Student: The target is a DUF3846 domain-containing protein: MDSWTNGAEGPLKTSAPRKQRGATMADRVSVSISIGGRLPAELLDELVEKANAQNLSTEWDGEPFTTTDLPDGEPLVLQGHEIANGKIDEIEDFCCTNDLPFWRWSGGAPGSFPAEIVLWKGEGERRAFTADENGQPVLTSDEAKEITSLDDLREHFATGAYLPPPFMIVPPTTG

The starting nanobody, numbered sequentially, is: QVQLQESGGGLVQPGGSLRLSCAASGTSSFGYLAGWYRQAPGKERELVASINSAGSTNYAESVEGRFTISRDNVKNTLYLQMNSLKPEDTAMYYCRDLFRNSWGQGTQVTVSS

Co-folded model of the target and the binder:
Amino acid sequence: MDSWTNGAEGPLKTSAPRKQRGATMADRVSVSISIGGRLPAELLDELVEKANAQNLSTEWDGEPFTTTDLPDGEPLVLQGHEIANGKIDEIEDFCCTNDLPFWRWSGGAPGSFPAEIVLWKGEGERRAFTADENGQPVLTSDEAKEITSLDDLREHFATGAYLPPPFMIVPPTTG
Amino acid sequence: QVQLQESGGGLVQPGGSLRLSCAASGTSSFGYLAGWYRQAPGKERELVASINSAGSTNYAESVEGRFTISRDNVKNTLYLQMNSLKPEDTAMYYCRDLFRNSWGQGTQVTVSS
């Protein structure tokens, strides 16, 4: 079996650092996560560390994320290319543990897995959607069988297009 | 590569209206989240409005109630309707595909009597 997915994964031809070749045969795809809500200031360094461990930045191909790269009045957006299987579980788990709603998209690997959205609104279960390469939720044929009204259809797309609230830092508690 | 081109800026009197347009090319559609930003001389660029693929919007407090963002998926175009314009709305306005982190070149809006 050819270990390349149509030659589309990160350029094997580059003389770049070992990160592009990886130690595994995982499909590598792009990821974007939008994080909202209120994070205690004392936990910001942990978020920065986890983002950098996954090679996520506030821009595609950006400099490493630092504590000075925080948004104002918007969700925090972290993005990266060549993420193994599109998985950033440590960041998503961090968000759930710290009550930070999020919306994450990962690109598809043809023949292996589709583009996907995973979101959490700050309560209940995470939700997953099949997505396109523009970050938009799609409706699968299996899901279409359960659509009984235009309102069902609208709710599907509205849920999958969830926009987290602005991200902000809560000042440290004074001792 | 996505290309974004703004249009519709100009000189307008206080209380007037303008409609900005942003045409996207090099892609079949804007990404999940798109928006308008503005930058006045000597100030930081700021979010004016954003809209997601389901039509959900977010507005800066300073423009809420006066500005309306919309998107037309057939024309692959993002719009900003600006009503009740004030001198403090004077700025270069930029279209952004937030999903792709792509920016347009900007269109100048000047509100002056």
């Amino acid at each position: 079996m050819d270990s390349w997915t149509n030659g589309a994964e990160g350029p094997l031809k580059t003389s770049a650092p070992r990160k592009q070749r990886g130690a595994t045969m995982a499909d590598r795809v792009s990821v974007s996560i939008s994080i909202g809500g209120r994070l205690p200031a004392e936990l910001l360094d942990e978020l920065v560390e986890k983002a950098n461990a996954q090679n996520l930045s506030t821009e595609w191909d950006g400099e490493p994320f630092t504590t000075t790269d925080l948004p104002d009045g918007e969700p925090l957006v972290l993005q990266g290319h060549e993420i193994a299987n599109g998985k950033i579980d440590e960041i998503e788990d961090f968000c759930c543990t710290n009550d930070l709603p999020f919306w994450r998209w990962s690109g598809g690997a043809p023949g292996s897995f589709p583009a996907e959205i995973v979101l959490w609104k700050g309560e209940g279960e995470r939700r997953a959607f099949t997505a396109d390469e523009n970050g938009q939720p799609v409706l699968t044929s299996d899901e279409a069988k359960e659509i009984t009204s235009l309102d069902d259809l609208r709710e599907h797309f509205a849920t999958g297009a969830y926009l987290p609230p602005p991200f902000m830092i809560v000042p440290p508690t004074t001792g | 590569q996505v290309q974004l081109q703004e249009s519709g800026g100009g000189l307008v009197q206080p209380g007037g209206s303008l409609r900005l347009s942003c045409a996207a090319s090099g892609t079949s559609s804007f990404g999940y989240l798109a928006g308008w930003y503005r930058q006045a001389p000597g100030k930081e660029r700021e979010l004016v409005a954003s809209i997601n693929s389901a039509g959900s919007t977010n507005y800066a407090e300073s423009v809420e109630g006066r500005f309306t963002i919309s998107r037309d998926n057939v024309k692959n175009t993002l719009y900003l309707q600006m009503n009740s314009l004030k001198p403090e709305d004077t700025a270069m306005y930029y279209c952004r595909d937030l999903f792709r982190n792509s920016w347009g070149q900007g269109t100048q809006v000047t509100v002056s009597s």

Tutor: All structures and effects on binding here are a model's predictions, plausible estimates rather than measurements.

Student: The first trial is Asn52Leu, in CDR2. Is it predicted to bind worse than the starting design, our template?

Tutor: Yes, worse. Asn52 hydrogen-bonds to the backbone of target Ala161, which leucine only grazes. Binder Leu47 also loses its packing against target Glu74, and binder Glu44 comes near the like-charged target Asp72. A new hydrogen bond from binder Ser53 to target Gln136 apparently cannot compensate. Leucine may simply fit this spot poorly.

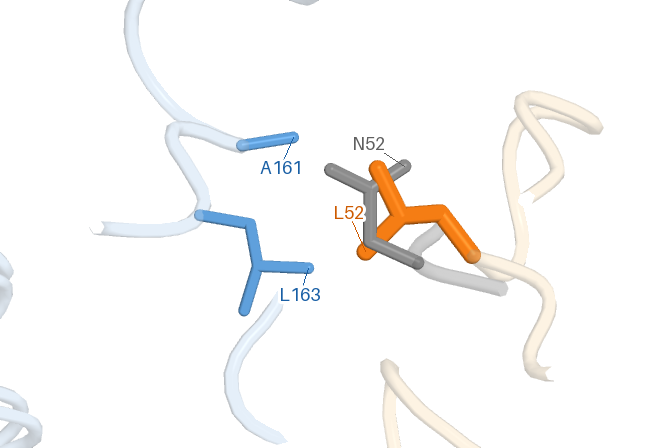
Asn52Leu near target Ala161 and Leu163, with the old side chain gray, the new one orange and target residues blue. Only one of the repeated predictions is pictured each time, with dashes for its possible hydrogen bonds; the text goes by what most predictions agree on, which may be fewer bonds.

Student: Quick check on Ser53Thr, next door: predicted gain, loss, or wash?

Tutor: Wash. Serine and threonine both rest against Gln136 in a target loop, and the extra methyl group adds no new contact. The template stays.

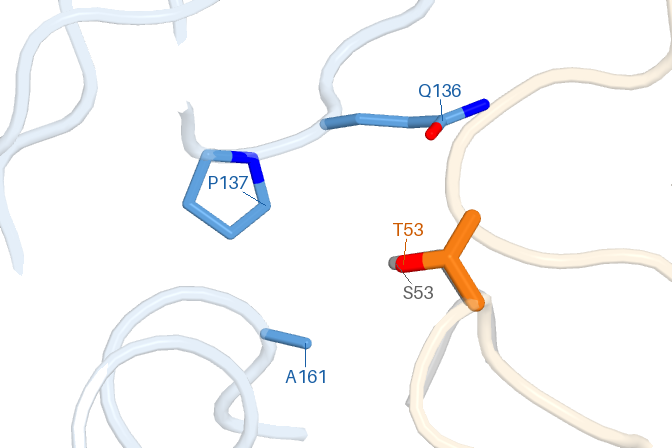
Ser53Thr with target Gln136, Pro137 and Ala161.

Student: Rate Thr27Leu, in CDR1, as positive, negative, or null for predicted affinity.

Tutor: Null, most likely. Thr27 only brushes target Asn134, and leucine makes no lasting contact. There seems to be little to lose at this fringe, and we keep threonine.

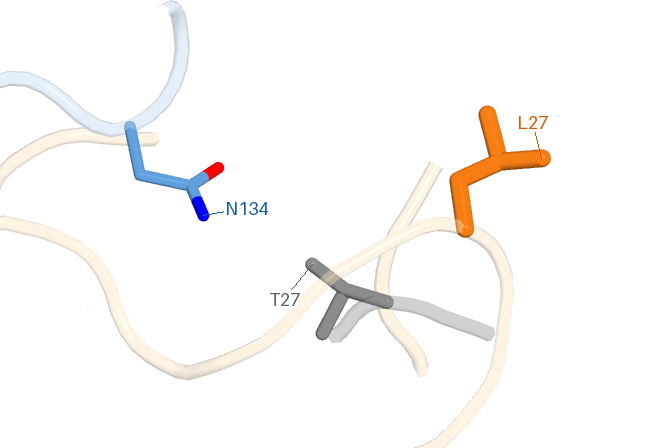
Thr27Leu beside target Asn134.

Student: Is Ser53Val expected to outperform the template?

Tutor: No, they perform alike. Valine leans on target Gln136 as serine does, so that contact evidently needs no hydroxyl. Framework Tyr37 stops packing against target Glu74, without apparent cost. Serine stays.

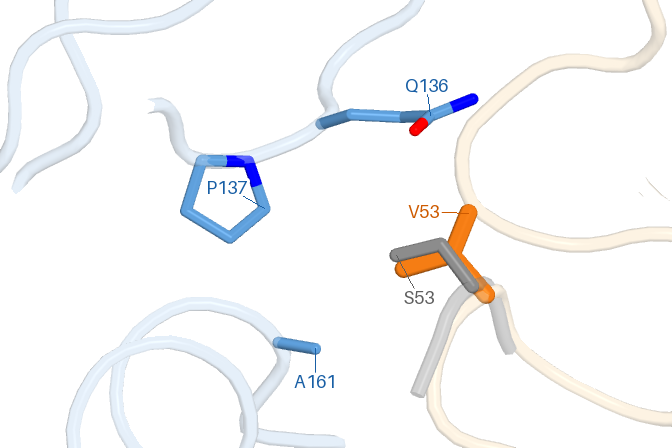
Ser53Val with target Gln136, Pro137 and Ala161.

Student: Does Leu98Ile, in CDR3, come out as a worse binder in the model?

Tutor: No, it's better, and it becomes the template. Leucine skims target Glu74 and Gln79, and isoleucine skims only Gln79, so the contacts don't explain the gain. Branching nearer the backbone might help shape the loop, but that is a guess.

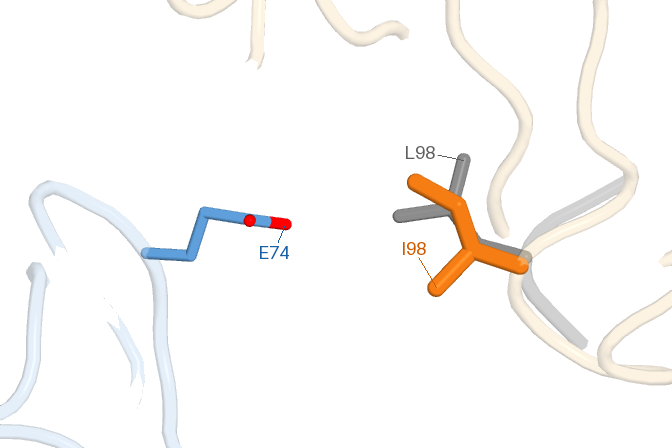
Leu98Ile near target Glu74.

Student: And Ile98Asn on that template: gain, loss, or wash in the prediction?

Tutor: Wash. Asparagine lightly touches target Glu74 as well as Gln79. Over in CDR1, Ser28 gains a hydrogen bond to target Asn134, and the Phe30 backbone gains one to target Gln136. These bring no net advantage, so Ile98 stays.

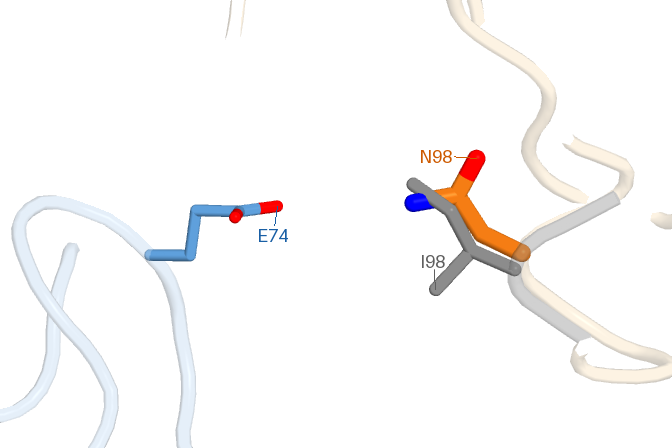
Ile98Asn near target Glu74.

Student: How do you rate Phe99Ile, also in CDR3, for predicted affinity?

Tutor: Strongly negative, most likely. Phe99 lies against target Trp103 and Trp105, both on a strand, and against Asn134 and Gly135 in a loop. Its backbone hydrogen-bonds to target Trp60 and Gln79. With isoleucine, the model finds no binding arrangement it trusts. Greasiness alone seems insufficient, and the tryptophans probably need a broad, flat ring. We keep Phe99.

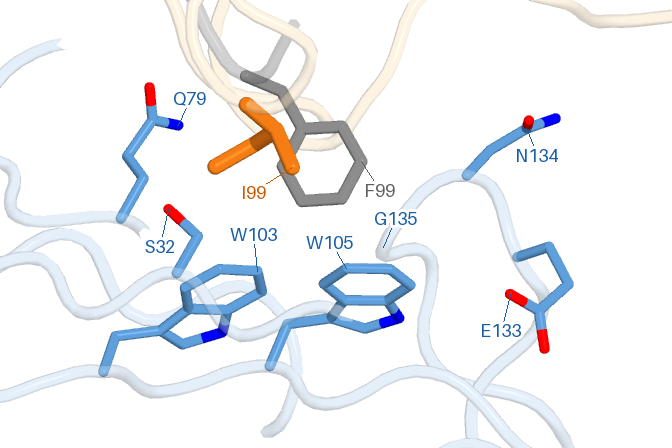
Phe99Ile with target Ser32, Gln79, Trp103, Trp105, Asn134 and Gly135.

Student: Does the neighboring mutation, Arg100Pro, outperform the template in predicted binding?

Tutor: No, it underperforms by a wide margin. Proline keeps arginine's backbone hydrogen bond to target Trp60 but loses the bond to target Asn134. Binder Phe99 picks up contact with target Ser32 while losing its backbone bond to target Gln79. Proline's rigid ring, with no donor to offer, may both distort the loop and leave Asn134 short of a partner. Arg100 remains.

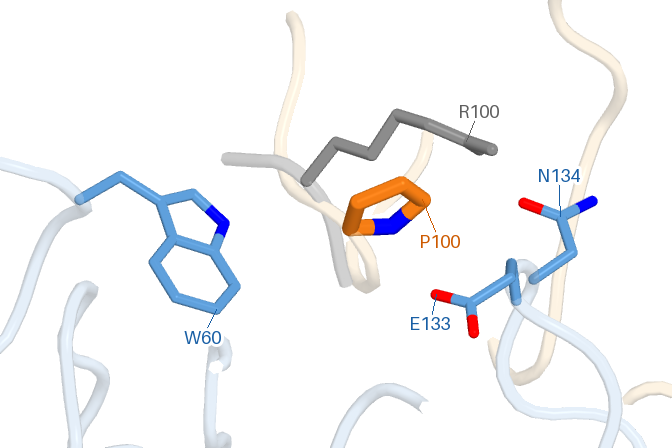
Arg100Pro with target Trp60, Glu133 and Asn134.

Student: Is Asn101Ser, further along CDR3, predicted to bind worse than the template?

Tutor: No, it's better. Asparagine makes only glancing contact with target Thr58, Glu59, Trp60 and Gln79. Serine nestles against Glu59 and Trp60, and hydrogen-bonds to Gln79 and the Trp60 backbone. Its small size probably lets the hydroxyl get close enough. Binder Asn58 also gains a bond to the backbone of target Gly73. Ser101 joins Ile98 in the template.

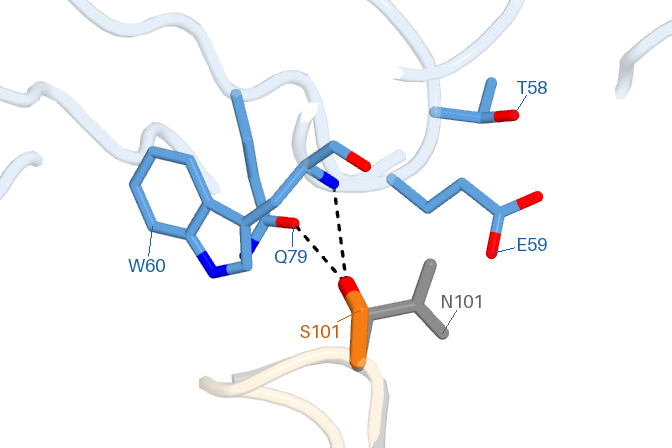
Asn101Ser with target Thr58, Glu59, Trp60 and Gln79.

Student: Quick check on Tyr32His, in CDR1: do we expect a gain, a loss, or a wash?

Tutor: A wash. Histidine preserves the packing on target Trp103 and Gly135, and the backbone-to-backbone bond with target Asn134. It gives up tyrosine's contact with Ala161, in a target helix, and its bond to the backbone of target Tyr162. Binder Asn58 and Ser101 also lose their bonds to the target backbone. The contacts don't show why this costs so little, though perhaps the preserved ones matter most. Tyr32 stays.

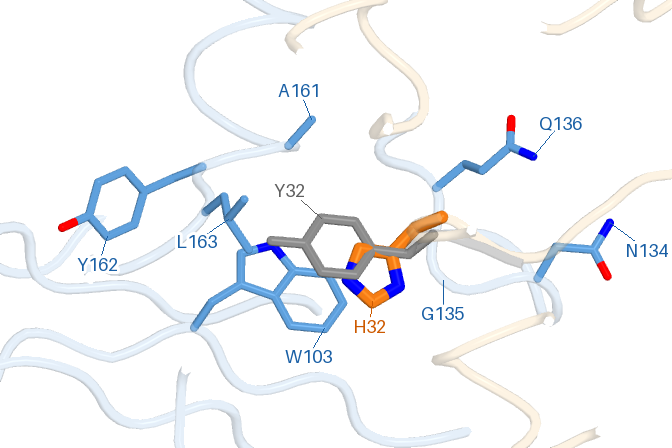
Tyr32His with target Trp103, Asn134, Gly135, Ala161 and Tyr162.

Student: Rate Asn52Thr for modelled affinity: positive, negative, or null?

Tutor: Positive, most likely. Threonine trades the hydrogen bond to the backbone of target Ala161 for packing against target Leu163, and binder Tyr32 now packs on target Tyr162. Leucine also gave up that bond and fared worse, so the difference presumably lies in shape: compact threonine settles against Leu163 where the longer side chain does not. Thr52 enters the template.

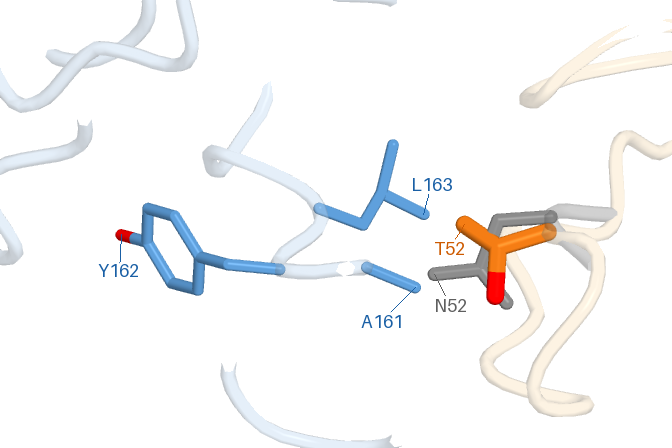
Asn52Thr with target Ala161, Tyr162 and Leu163.

Student: Is Phe99Gly predicted to outperform this template?

Tutor: No, it falls far behind. The packing on target Trp103, Trp105, Asn134 and Gly135 disappears, along with the backbone bonds to target Trp60 and Gln79. The nanobody docks differently, with Gly99 just grazing target Glu42 and Asp45. Together with the isoleucine result, this suggests that the ring anchors the whole arrangement, so we retain it.

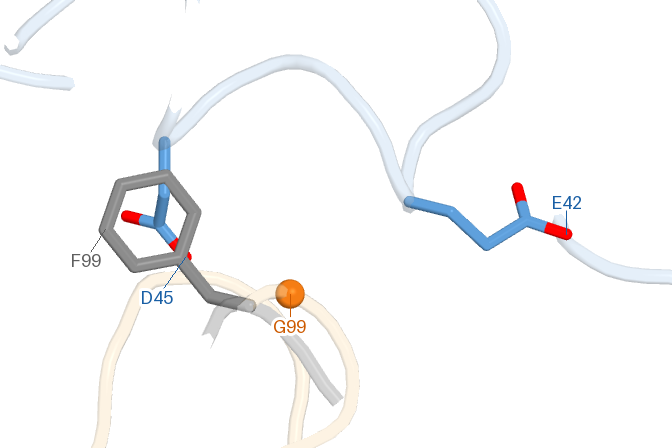
Phe99Gly near target Glu42 and Asp45, with the old binder overlaid on the new pose.

Student: With Thr52 and Ser101 now present, is Ile98Asn a worse binder than the template in the model?

Tutor: Yes, worse. Isoleucine brushes target Val77 and Gln79, while asparagine brushes Glu74 and Gln79. The clearer changes are elsewhere: binder Ser101 stops packing on target Glu59 and Trp60. Target Gln136 also gains a hydrogen bond from binder Ser29, while its bond with binder Ser53 gives way to packing. Ile98 stays. It may help position Ser101, which would explain why the same mutation was neutral before that serine arrived.

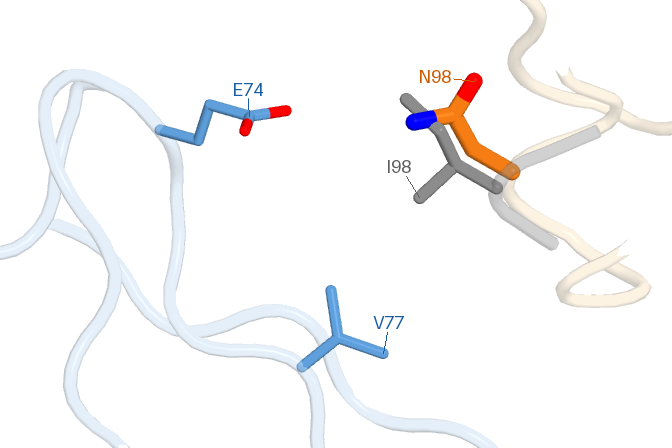
Ile98Asn near target Glu74 and Val77.

Student: What about Arg100His: computed gain, loss, or wash?

Tutor: Wash. Histidine hydrogen-bonds to target Asn134, as arginine does, and packs against it too. Since histidine is mostly uncharged, arginine's charge and length look dispensable. Unlike proline, both keep that bond and leave the backbone flexible. The template keeps Arg100.

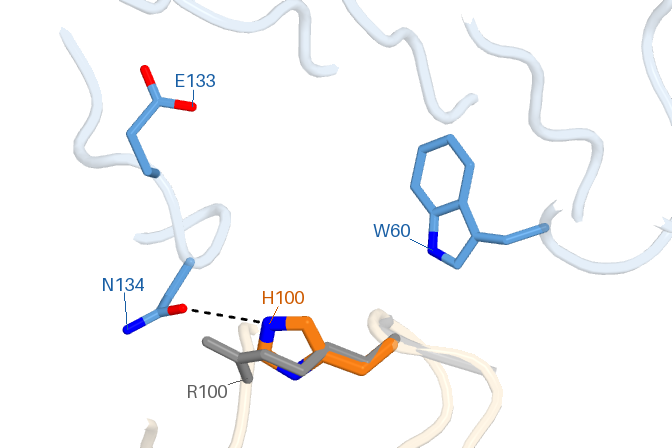
Arg100His with target Trp60, Glu133 and Asn134.

Student: Rate Ser53Pro for its expected effect on affinity.

Tutor: Null, most likely. In this template Ser53 hydrogen-bonds to target Gln136. Proline packs against it instead, and binder Phe99 gains contact with target Ser32. With threonine and valine also neutral, modest contact with Gln136 seems to be enough. Serine stays.

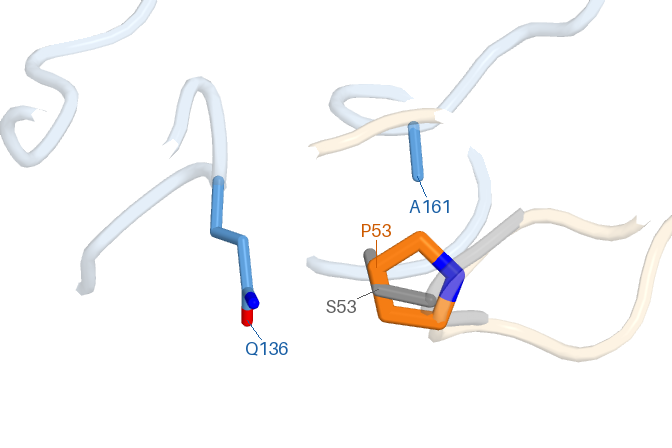
Ser53Pro with target Gln136 and Ala161.

Student: Does Ser29Gly, in CDR1, beat the template on predicted binding?

Tutor: No, they perform alike. Ser29 hydrogen-bonds to target Asn134, whereas glycine has no stable contact. That bond may be worth little because Asn134 has other partners in binder Tyr32 and Arg100. The template is unchanged.

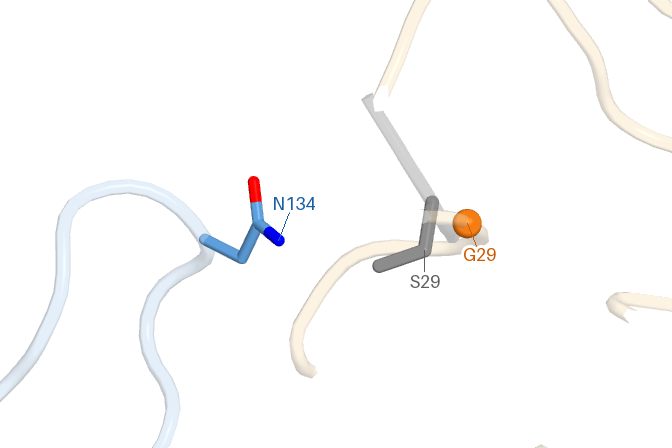
Ser29Gly beside target Asn134.

Student: Is Ser101His expected to bind worse than the template?

Tutor: Yes, worse. Histidine packs on target Glu59 and hydrogen-bonds to it, but loses serine's contact with target Trp60 and bond to target Gln79. Binder Ser53 also slips from bonding with target Gln136 to merely packing on it. Like asparagine, histidine is probably too bulky to sit where serine does, so Ser101 stays.

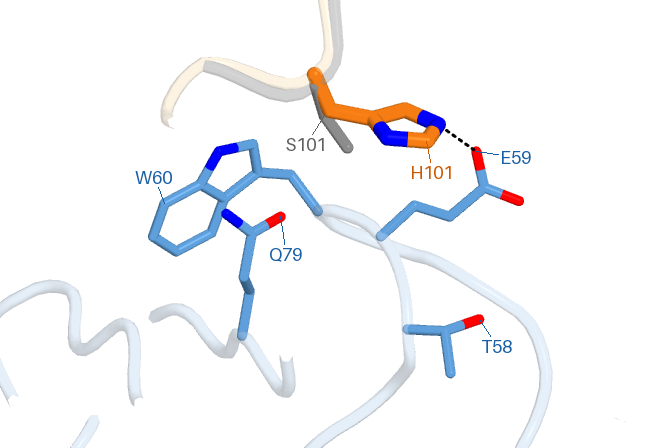
Ser101His with target Thr58, Glu59, Trp60 and Gln79.

Student: Which design is best overall?

Tutor: The one carrying Asn52Thr, Leu98Ile and Asn101Ser. It is predicted to bind far better than the starting nanobody, and the model is confident of its interface. Its sequence is: QVQLQESGGGLVQPGGSLRLSCAASGTSSFGYLAGWYRQAPGKERELVASITSAGSTNYAESVEGRFTISRDNVKNTLYLQMNSLKPEDTAMYYCRDIFRSSWGQGTQVTVSS

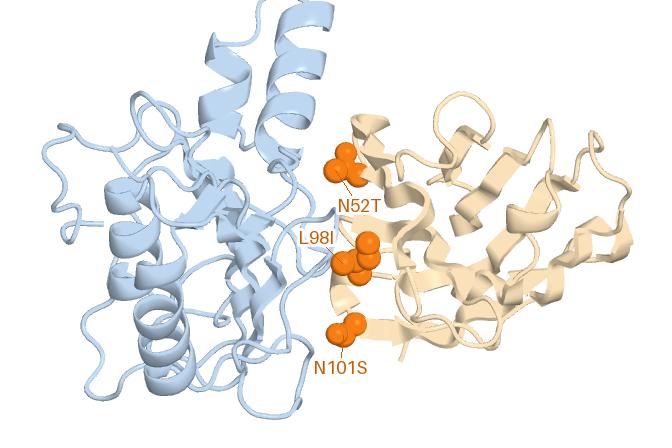
The final complex, with the target pale blue, the binder pale orange and the side chains that differ from the start as orange spheres.

Student: So what does this target want from a binder?

Tutor: The predictions favor a CDR3 built around Phe99, with its ring against target Trp103 and Trp105 and its backbone bonded to target Trp60 and Gln79. Beside it, they favor isoleucine at 98, a hydrogen-bonding partner for target Asn134 at 100, either arginine or histidine, and a small serine at 101 that reaches target Glu59, Trp60 and Gln79.

Outside CDR3, they favor compact threonine at 52 against target Leu163, and a ring at 32, tyrosine or histidine, against target Trp103 and Gly135. Binder Leu33 also meets target Leu163, Tyr37 and Leu47 meet target Glu74, and Asn58 bonds to target Gly73, though no trial mutates those four. Binder positions 27, 29 and 53 tolerate the substitutions tried.

Above all, the predictions argue against removing the ring at 99 or putting proline at 100. They also disfavor leucine at 52, larger side chains at 101, and asparagine at 98 once Thr52 and Ser101 are in place.